# Side-chain replacements in a nanobody against HmoA

The target is the heme-degrading monooxygenase HmoA from Actinomycetes.

Target sequence: MIVTVFRQRTRDGVEEEYRDIGAGVIAAAQSVPGLISFKRFRADDGENCTIVEFEDEASHNRWLAHPVHRDAMRRGRHDYFVDYTITVCQALRVLRQAPQQHVELLDD

Starting nanobody, numbered sequentially: QLQLVESGGGLVQAGGSMRLSCAASGTIRNYLVGWHRQAPGKQRELVAKIIYDYTEYDDSVKGRFTISRDNTKNTVYLQMNSLKVEDTAVYYCAAEDIFTGDEDYWGQGTQVTVSS

Predicted complex (target, then binder):
Amino acid sequence: MIVTVFRQRTRDGVEEEYRDIGAGVIAAAQSVPGLISFKRFRADDGENCTIVEFEDEASHNRWLAHPVHRDAMRRGRHDYFVDYTITVCQALRVLRQAPQQHVELLDD
Amino acid sequence: QLQLVESGGGLVQAGGSMRLSCAASGTIRNYLVGWHRQAPGKQRELVAKIIYDYTEYDDSVKGRFTISRDNTKNTVYLQMNSLKVEDTAVYYCAAEDIFTGDEDYWGQGTQVTVSS
């Protein structure tokens, strides 16, 4: 499993517009084969973090090449981001508690 | 500034094979690289693209064309097999830095002519 951690700060006055762009990106991502999840977070200090999970490296590279992703990153660099960091990680272990109150090791 | 130079084009008979090369002036490791073609009187179209180990092809060339890369030579290849007259076009290489690129870099193109 590949996990990407995308941290960024937006310029003043564009947070709402950026959030709306991100909603469209999430919608496009839901149709990408091998993309497991795409979730946005916001830190207490206002930093944004997007975590995307992929089945494998091939699925991650498919998303990197996706036109919606390319366009969103170009717009972000030009119009929205003060700074950003992308960390591409290999998951070593995954532990998940399901809604049924049991714990599964999801990574074989 | 990245510079791209295509080579390997020319005249080939239908059913033949040809390999195109796109040599870059610098590292292309983090570039999305594509081969495009433009037939006379038609719009330029994407033929194939590659980023790391991911490749994607236009339906008209699937099973006949193969895109590949050699990062040590900063070169991307297009192997074209079972060529058809309809593959006749100018072939262009284009590259975009996946992390920092704001625009595509383009080569000058190489002519491929497939005769019956």

All structures and outcomes described here are computed, and none has been confirmed by experiment.

## Trial 1: Asn54 and Pro104

With asparagine in place of Tyr54 and proline in place of Asp104 in the nanobody, predicted binding is much weaker. In the starting design, Tyr54 of CDR2 lies against target Asn61, Arg62 and Ala65, while Asp104 of CDR3 forms a salt bridge with target Arg74. The variant cannot be placed reliably, so the lost ring, lost charge and constrained backbone are all possible causes.

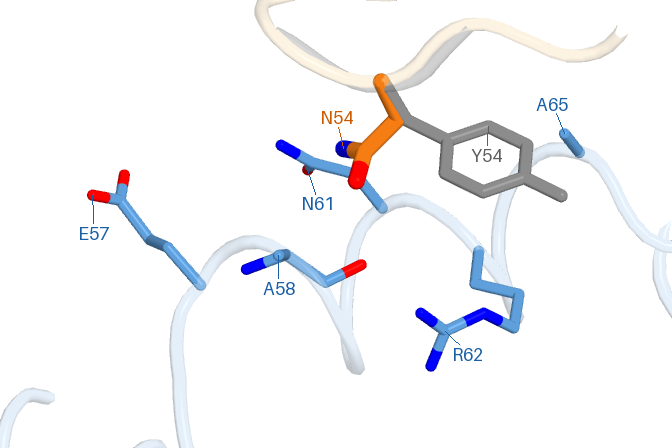
Asparagine (orange) in place of Tyr54 (gray), overlaid on the earlier pose, with target residues including Asn61, Arg62 and Ala65 in blue. Only one of the repeated predictions is pictured each time, with dashes for its possible hydrogen bonds; the text follows the consensus of the predictions, so the two can differ.

## Trial 2: Gln96, His102 and Glu104

Glutamine in place of Glu96, histidine in place of Asp102 and glutamate in place of Asp104 are strongly disfavored by the calculation. The original acids pair with target Arg70, Arg74 and Arg77. No dependable complex emerges, plausibly because less negative charge faces this basic patch.

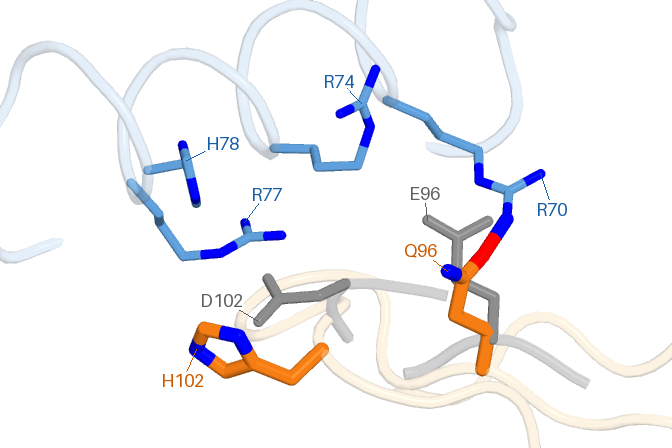
Histidine in place of Asp102 and glutamine in place of Glu96, with target Arg70, Arg74 and Arg77.

## Trial 3: Leu51 and His54

Leucine in place of Ile51 and histidine in place of Tyr54 leave predicted affinity essentially unchanged. Leu51 rests on target Leu64 and Ala65, where isoleucine offers little contact. However, His54 and binder Leu32 lose target Ala65, and binder Phe99 loses target Ile86, so gains and losses may cancel.

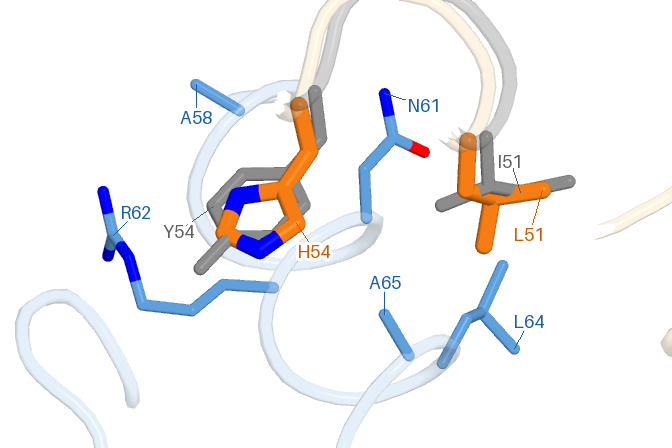
Histidine in place of Tyr54 and leucine in place of Ile51, with target Asn61, Leu64 and Ala65.

## Trial 4: Leu100 and Leu104

Predicted binding is about the same with leucine in place of both Thr100 and Asp104. Position 100 still only grazes the target, and the salt bridge from position 104 to target Arg74 disappears, suggesting that this bridge is dispensable.

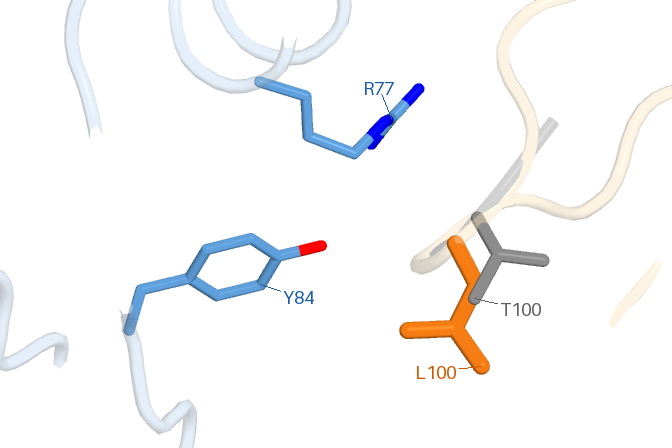
Leucine in place of Thr100, with target Arg77 and Tyr84.

## Trial 5: Val51 and Pro101

With valine in place of Ile51 and proline in place of Gly101, predicted affinity increases greatly. Pro101 keeps glycine's backbone hydrogen bond to target Arg77 and adds packing against Met73 and Arg74, although binder Phe99 loses its own bond to Arg77. Val51 settles against target Asn61. The proline ring may both fill space and stiffen CDR3, but neither replacement is tested alone. This variant becomes the working design.

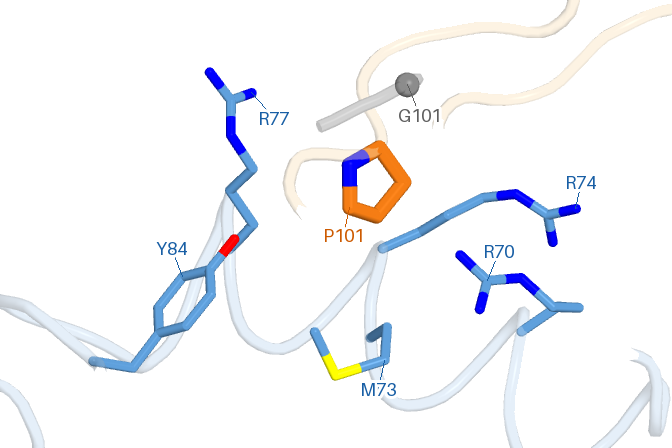
Proline in place of Gly101, with target Met73, Arg74 and Arg77.

## Trial 6: Ile52 and Asp101

Isoleucine in place of Tyr52 and aspartate in place of Pro101 are expected to reduce affinity sharply. They remove the rings that cover target Asn61 and Leu64, and Met73 and Arg74, respectively. The new arrangement is uncertain, but a carboxylate may be a poor partner for Met73 despite the nearby arginines.

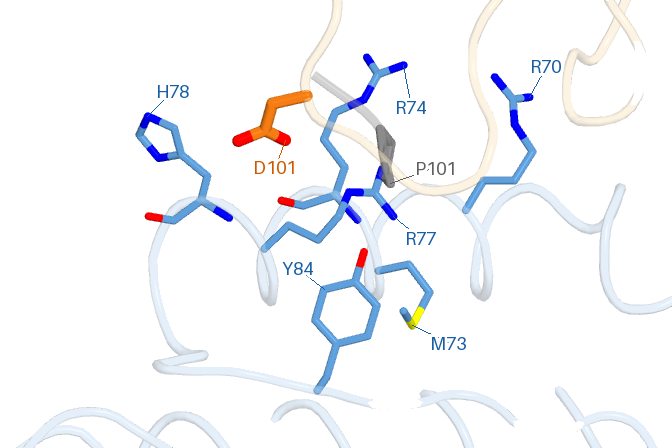
Aspartate in place of Pro101, with target Met73, Arg74 and Arg77.

## Trial 7: Asp96, Ala98 and Ile100

Aspartate in place of Glu96, alanine in place of Ile98 and isoleucine in place of Thr100 are favored by the calculation. Whereas threonine meets only target Arg77, Ile100 also reaches Met73, Tyr84 and Ile86, and its backbone bonds to Arg77. Binder Phe99 gains target His60, Leu64 and Val88, while Ala98 gives up packing on target Arg70 but keeps its backbone bond there.

The costs include the salt bridges from positions 96 and 104 and backbone bonds from Phe99 and Pro101. The smaller residues may let the loop reseat on nonpolar surface. All three replacements enter the working design.

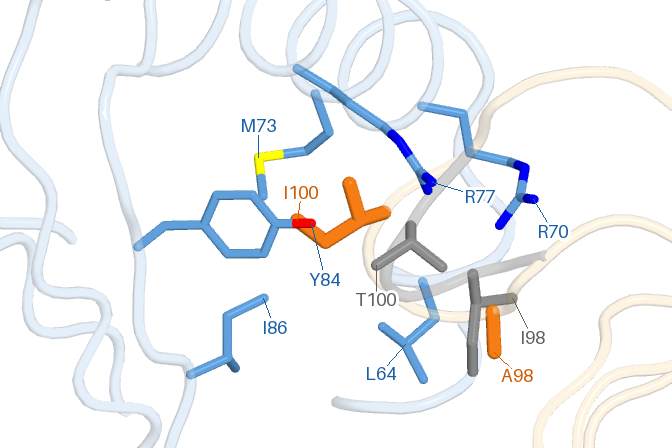
Isoleucine in place of Thr100 and alanine in place of Ile98, with target Arg70, Met73, Tyr84 and Ile86.

## Trial 8: Asp32 and Leu54

Predicted affinity decreases steeply with aspartate in place of Leu32 and leucine in place of Tyr54. In the working design, Leu32 of CDR1 touches target Ala65 and Arg70, and Tyr54 covers target Asn61, Arg62 and Ala65. The variant has no trustworthy placement; poorer nonpolar coverage of the helix is one possible explanation.

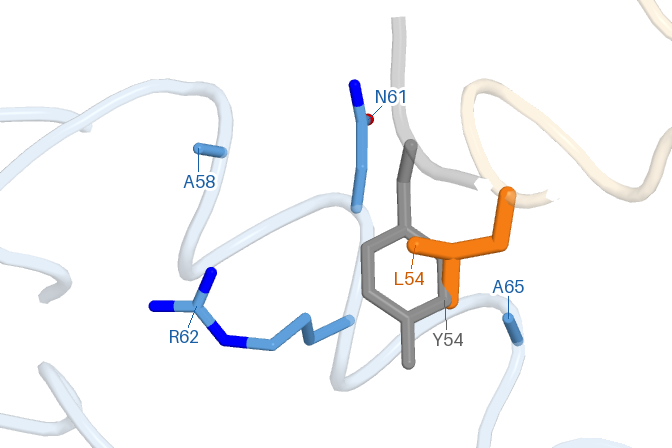
Leucine in place of Tyr54, with target Asn61, Arg62 and Ala65.

## Trial 9: Ala32, Trp96 and Thr99

Alanine in place of Leu32, tryptophan in place of Asp96 and threonine in place of Phe99 are computed to be highly unfavorable. Ala32 makes no lasting contact, and Thr99 only brushes target Tyr84 and Ile86, apparently too small and polar for the patch that phenylalanine fills. Trp96 leans on target Arg70, but the backbone bonds from binder residues 97, 98 and 100 disappear.

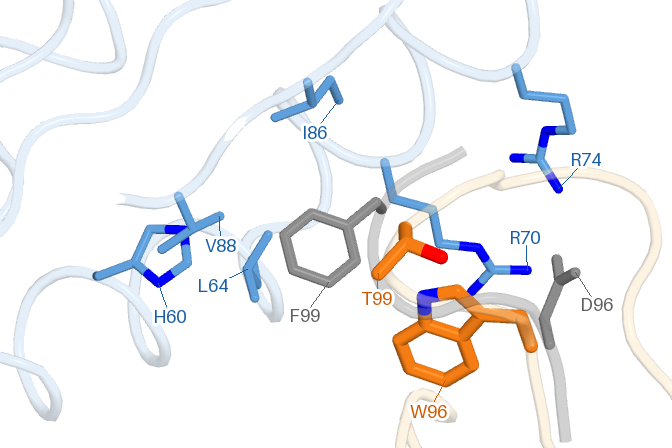
Threonine in place of Phe99 and tryptophan in place of Asp96, with target Leu64, Arg70 and Ile86.

## Trial 10: Tyr51, Asp54 and Trp96

With tyrosine in place of Val51, aspartate in place of Tyr54 and tryptophan in place of Asp96, predicted binding is far weaker. The new contacts cannot be assigned. Tyrosine may crowd valine's site against target Asn61 and Leu64, aspartate lacks an aromatic face for the helix, and tryptophan removes an acid near the target's arginines.

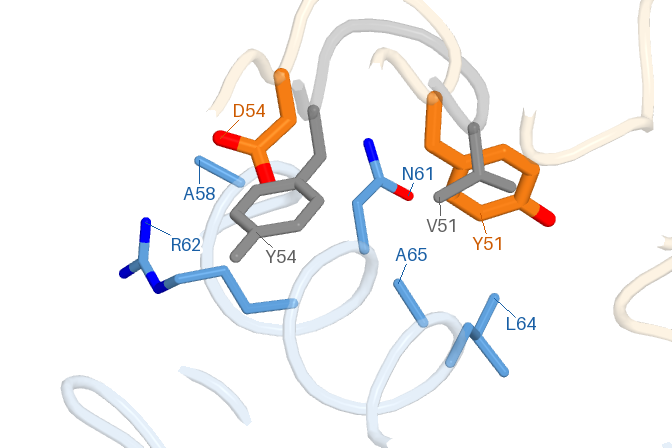
Tyrosine in place of Val51 and aspartate in place of Tyr54, with target Asn61, Arg62 and Leu64.

## Trial 11: Arg49 and Trp54

Arginine in place of Lys49 and tryptophan in place of Tyr54 are computed to be roughly neutral. Arginine preserves the hydrogen bond to the backbone of target Ala65, and tryptophan covers the same residues as tyrosine. Both sites appear to tolerate similar chemistry, but the working design is retained.

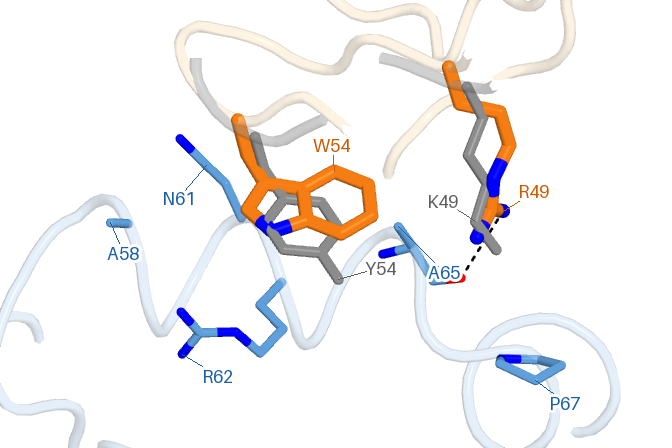
Tryptophan in place of Tyr54 and arginine in place of Lys49, with target Asn61, Arg62 and Ala65.

## Trial 12: Phe100 and Glu102

Predicted affinity holds steady with phenylalanine in place of Ile100 and glutamate in place of Asp102. Phe100 keeps isoleucine's contacts and extends to target Phe6, while Glu102 maintains the salt bridge with target Arg77. The added reach brings no evident net benefit, and neither replacement is kept.

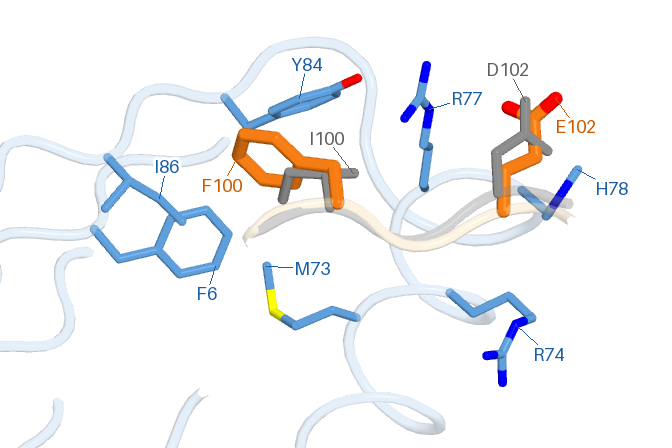
Phenylalanine in place of Ile100 and glutamate in place of Asp102, with target Phe6, Arg77 and His78.

## Trial 13: Trp97 and Tyr101

Tryptophan in place of Asp97 and tyrosine in place of Pro101 are heavily disfavored by the calculation. Position 97 retains its backbone bond to target Arg70. Tyr101 lies against target Arg74 and His78, abandoning proline's contacts with Arg70 and Met73, and binder Ile100 loses its bond to target Arg77. The loop seems to fit less closely.

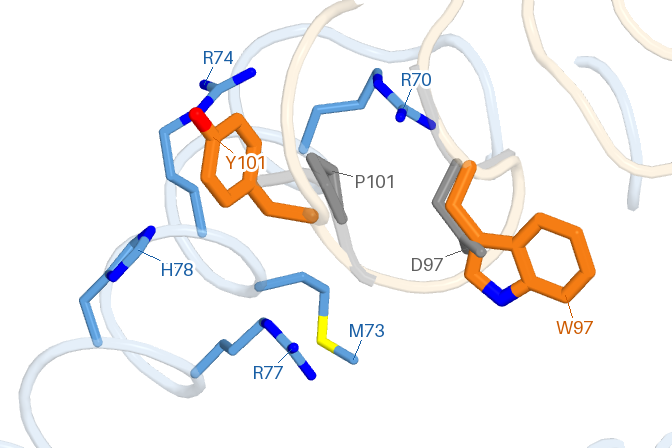
Tyrosine in place of Pro101 and tryptophan in place of Asp97, with target Arg70, Met73 and His78.

## Trial 14: Leu53 and Gln101

Leucine in place of Asp53 and glutamine in place of Pro101 are expected to reduce affinity greatly. Asp53 only skims target Asn61, whereas Pro101 nestles among target Arg70, Met73 and Arg74. Loss of proline is therefore a plausible cause, though no reliable structure is available to support it.

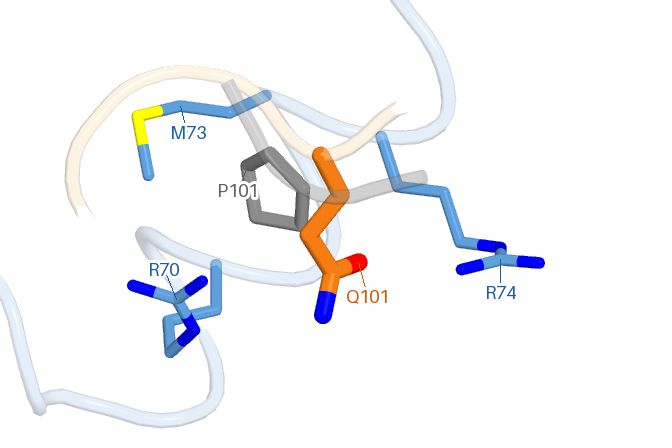
Glutamine in place of Pro101, with target Arg70, Met73 and Arg74.

## Trial 15: Trp51 and Tyr102

Predicted binding is much weaker with tryptophan in place of Val51 and tyrosine in place of Asp102. Asp102 pairs with target Arg77 and hydrogen-bonds to His78, and tyrosine cannot supply its charge. Tryptophan may also be too bulky beside target Asn61 and Leu64. The variant's position is unresolved, so both explanations are tentative.

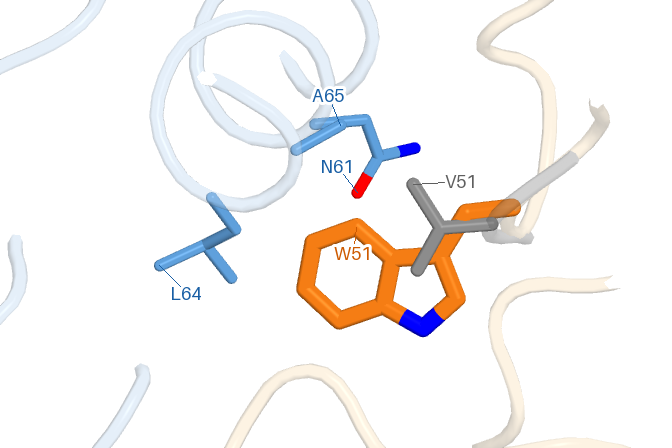
Tryptophan in place of Val51, with target Asn61, Leu64 and Ala65.

## Trial 16: Lys99 and Ala100

With lysine in place of Phe99 and alanine in place of Ile100, predicted affinity decreases. Lys99 retains target Leu64 but loses His60, Ile86 and Val88, and Ala100 scarcely reaches target Arg77 and Tyr84. Together they probably leave too much hydrophobic surface uncovered.

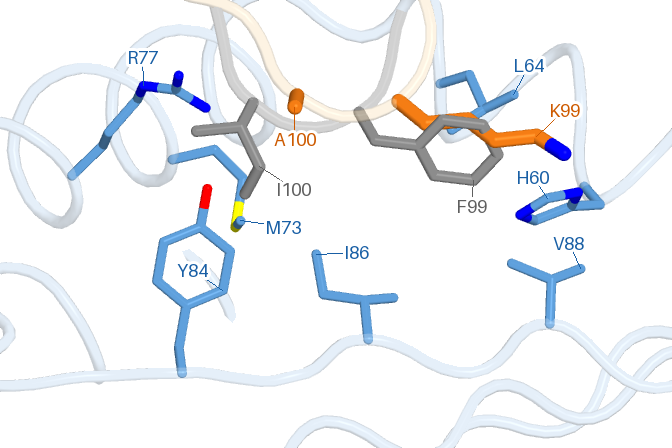
Alanine in place of Ile100 and lysine in place of Phe99, with target Leu64, Tyr84 and Ile86.

## Trial 17: Glu97, Tyr99 and Ala101

Glutamate in place of Asp97, tyrosine in place of Phe99 and alanine in place of Pro101 are computed to be unfavorable. Glu97 keeps its backbone bond, Tyr99 adds a hydrogen bond to target His60, and binder Asp96 and Asp104 gain salt bridges. However, Ala101 loses target Arg70, and binder Ile100 loses target Tyr84, Ile86 and its bond to Arg77. The polar gains apparently fail to offset these losses.

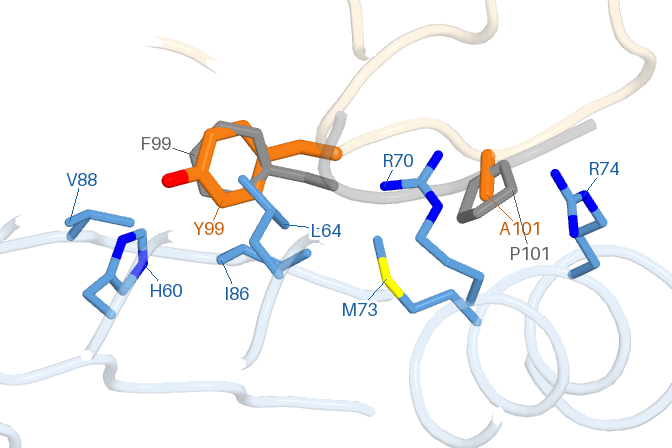
Tyrosine in place of Phe99 and alanine in place of Pro101, with target His60, Arg70 and Met73.

## Trial 18: Ile98, Tyr99 and Gly101

Predicted affinity decreases sharply with isoleucine in place of Ala98, tyrosine in place of Phe99 and glycine in place of Pro101. Ile98 loses the backbone bond to target Arg70, Gly101 lacks proline's packing, and Tyr99 leaves target His60, Leu64 and Val88. Tyrosine reaches those residues in trial 17, so its neighbors probably influence how it sits.

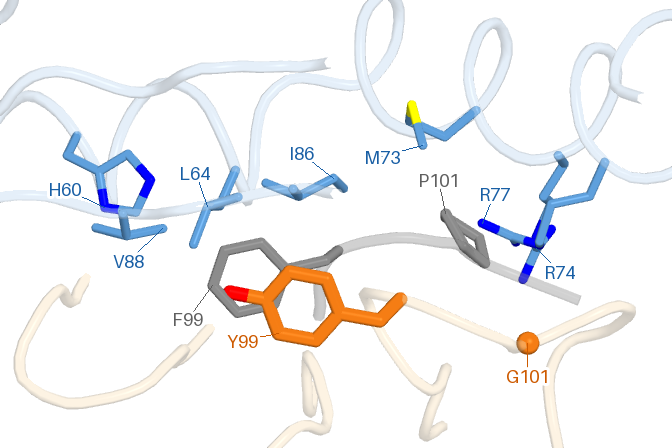
Tyrosine in place of Phe99 and glycine in place of Pro101, with target Leu64, Arg77 and Ile86.

## Trial 19: Phe52 and Leu99

Phenylalanine in place of Tyr52 and leucine in place of Phe99 are expected to enhance affinity. Phe52 keeps target Asn61 and Leu64, Leu99 keeps target Leu64, Ile86 and Val88 while releasing His60, and binder Lys49 gains packing against target Ala65. Leucine may suit the aliphatic patch, but these small contact changes do not clearly explain the gain. Both replacements are kept.

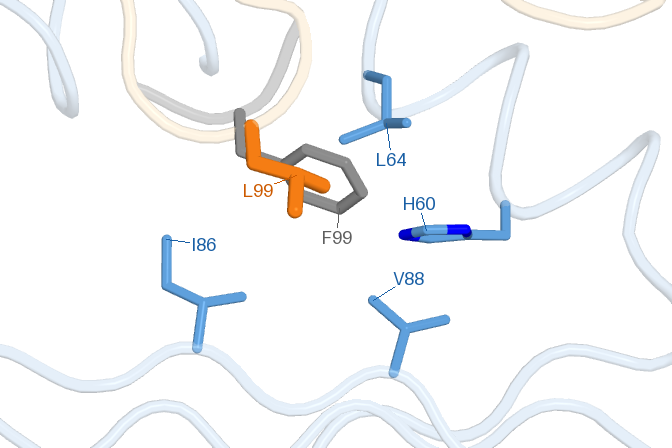
Leucine in place of Phe99, with target His60, Leu64, Ile86 and Val88.

## The final design and what the predictions favor

The best design combines Val51, Phe52, Asp96, Ala98, Leu99, Ile100 and Pro101. Its predicted binding is far stronger than that of the starting nanobody, and its interface is modelled with confidence.

Final sequence: QLQLVESGGGLVQAGGSMRLSCAASGTIRNYLVGWHRQAPGKQRELVAKIVFDYTEYDDSVKGRFTISRDNTKNTVYLQMNSLKVEDTAVYYCAADDALIPDEDYWGQGTQVTVSS

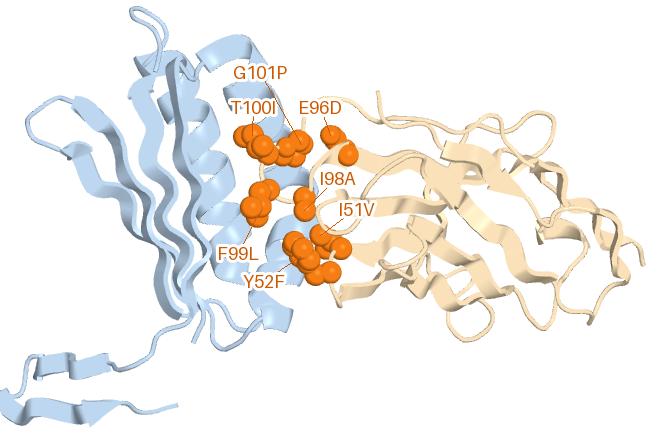
The final complex, with the target pale blue, the binder pale orange and side chains that differ from the start as orange spheres.

Because replacements are tested in groups, preferences at single positions are inferences. In the binder's CDR3, the predictions favor a small residue at 98, leucine or phenylalanine at 99 against target Leu64, Ile86 and Val88, and isoleucine or phenylalanine at 100 against target Met73 and Tyr84. They also favor proline at 101 and an acid at 102 facing target Arg77. Along the target helix from Asn61 to Ala65, they favor a binder with leucine at 32, a basic hydrogen-bond donor at 49, an aliphatic residue at 51 and aromatic rings at 52 and 54.

The predictions disfavor combinations that replace Pro101, put threonine or lysine at 99, add large rings at 51 or 96, or remove the ring at 54 or the charge at 102. Despite the target's many arginines, extra salt bridges do not appear to compensate for lost nonpolar packing and backbone hydrogen bonds.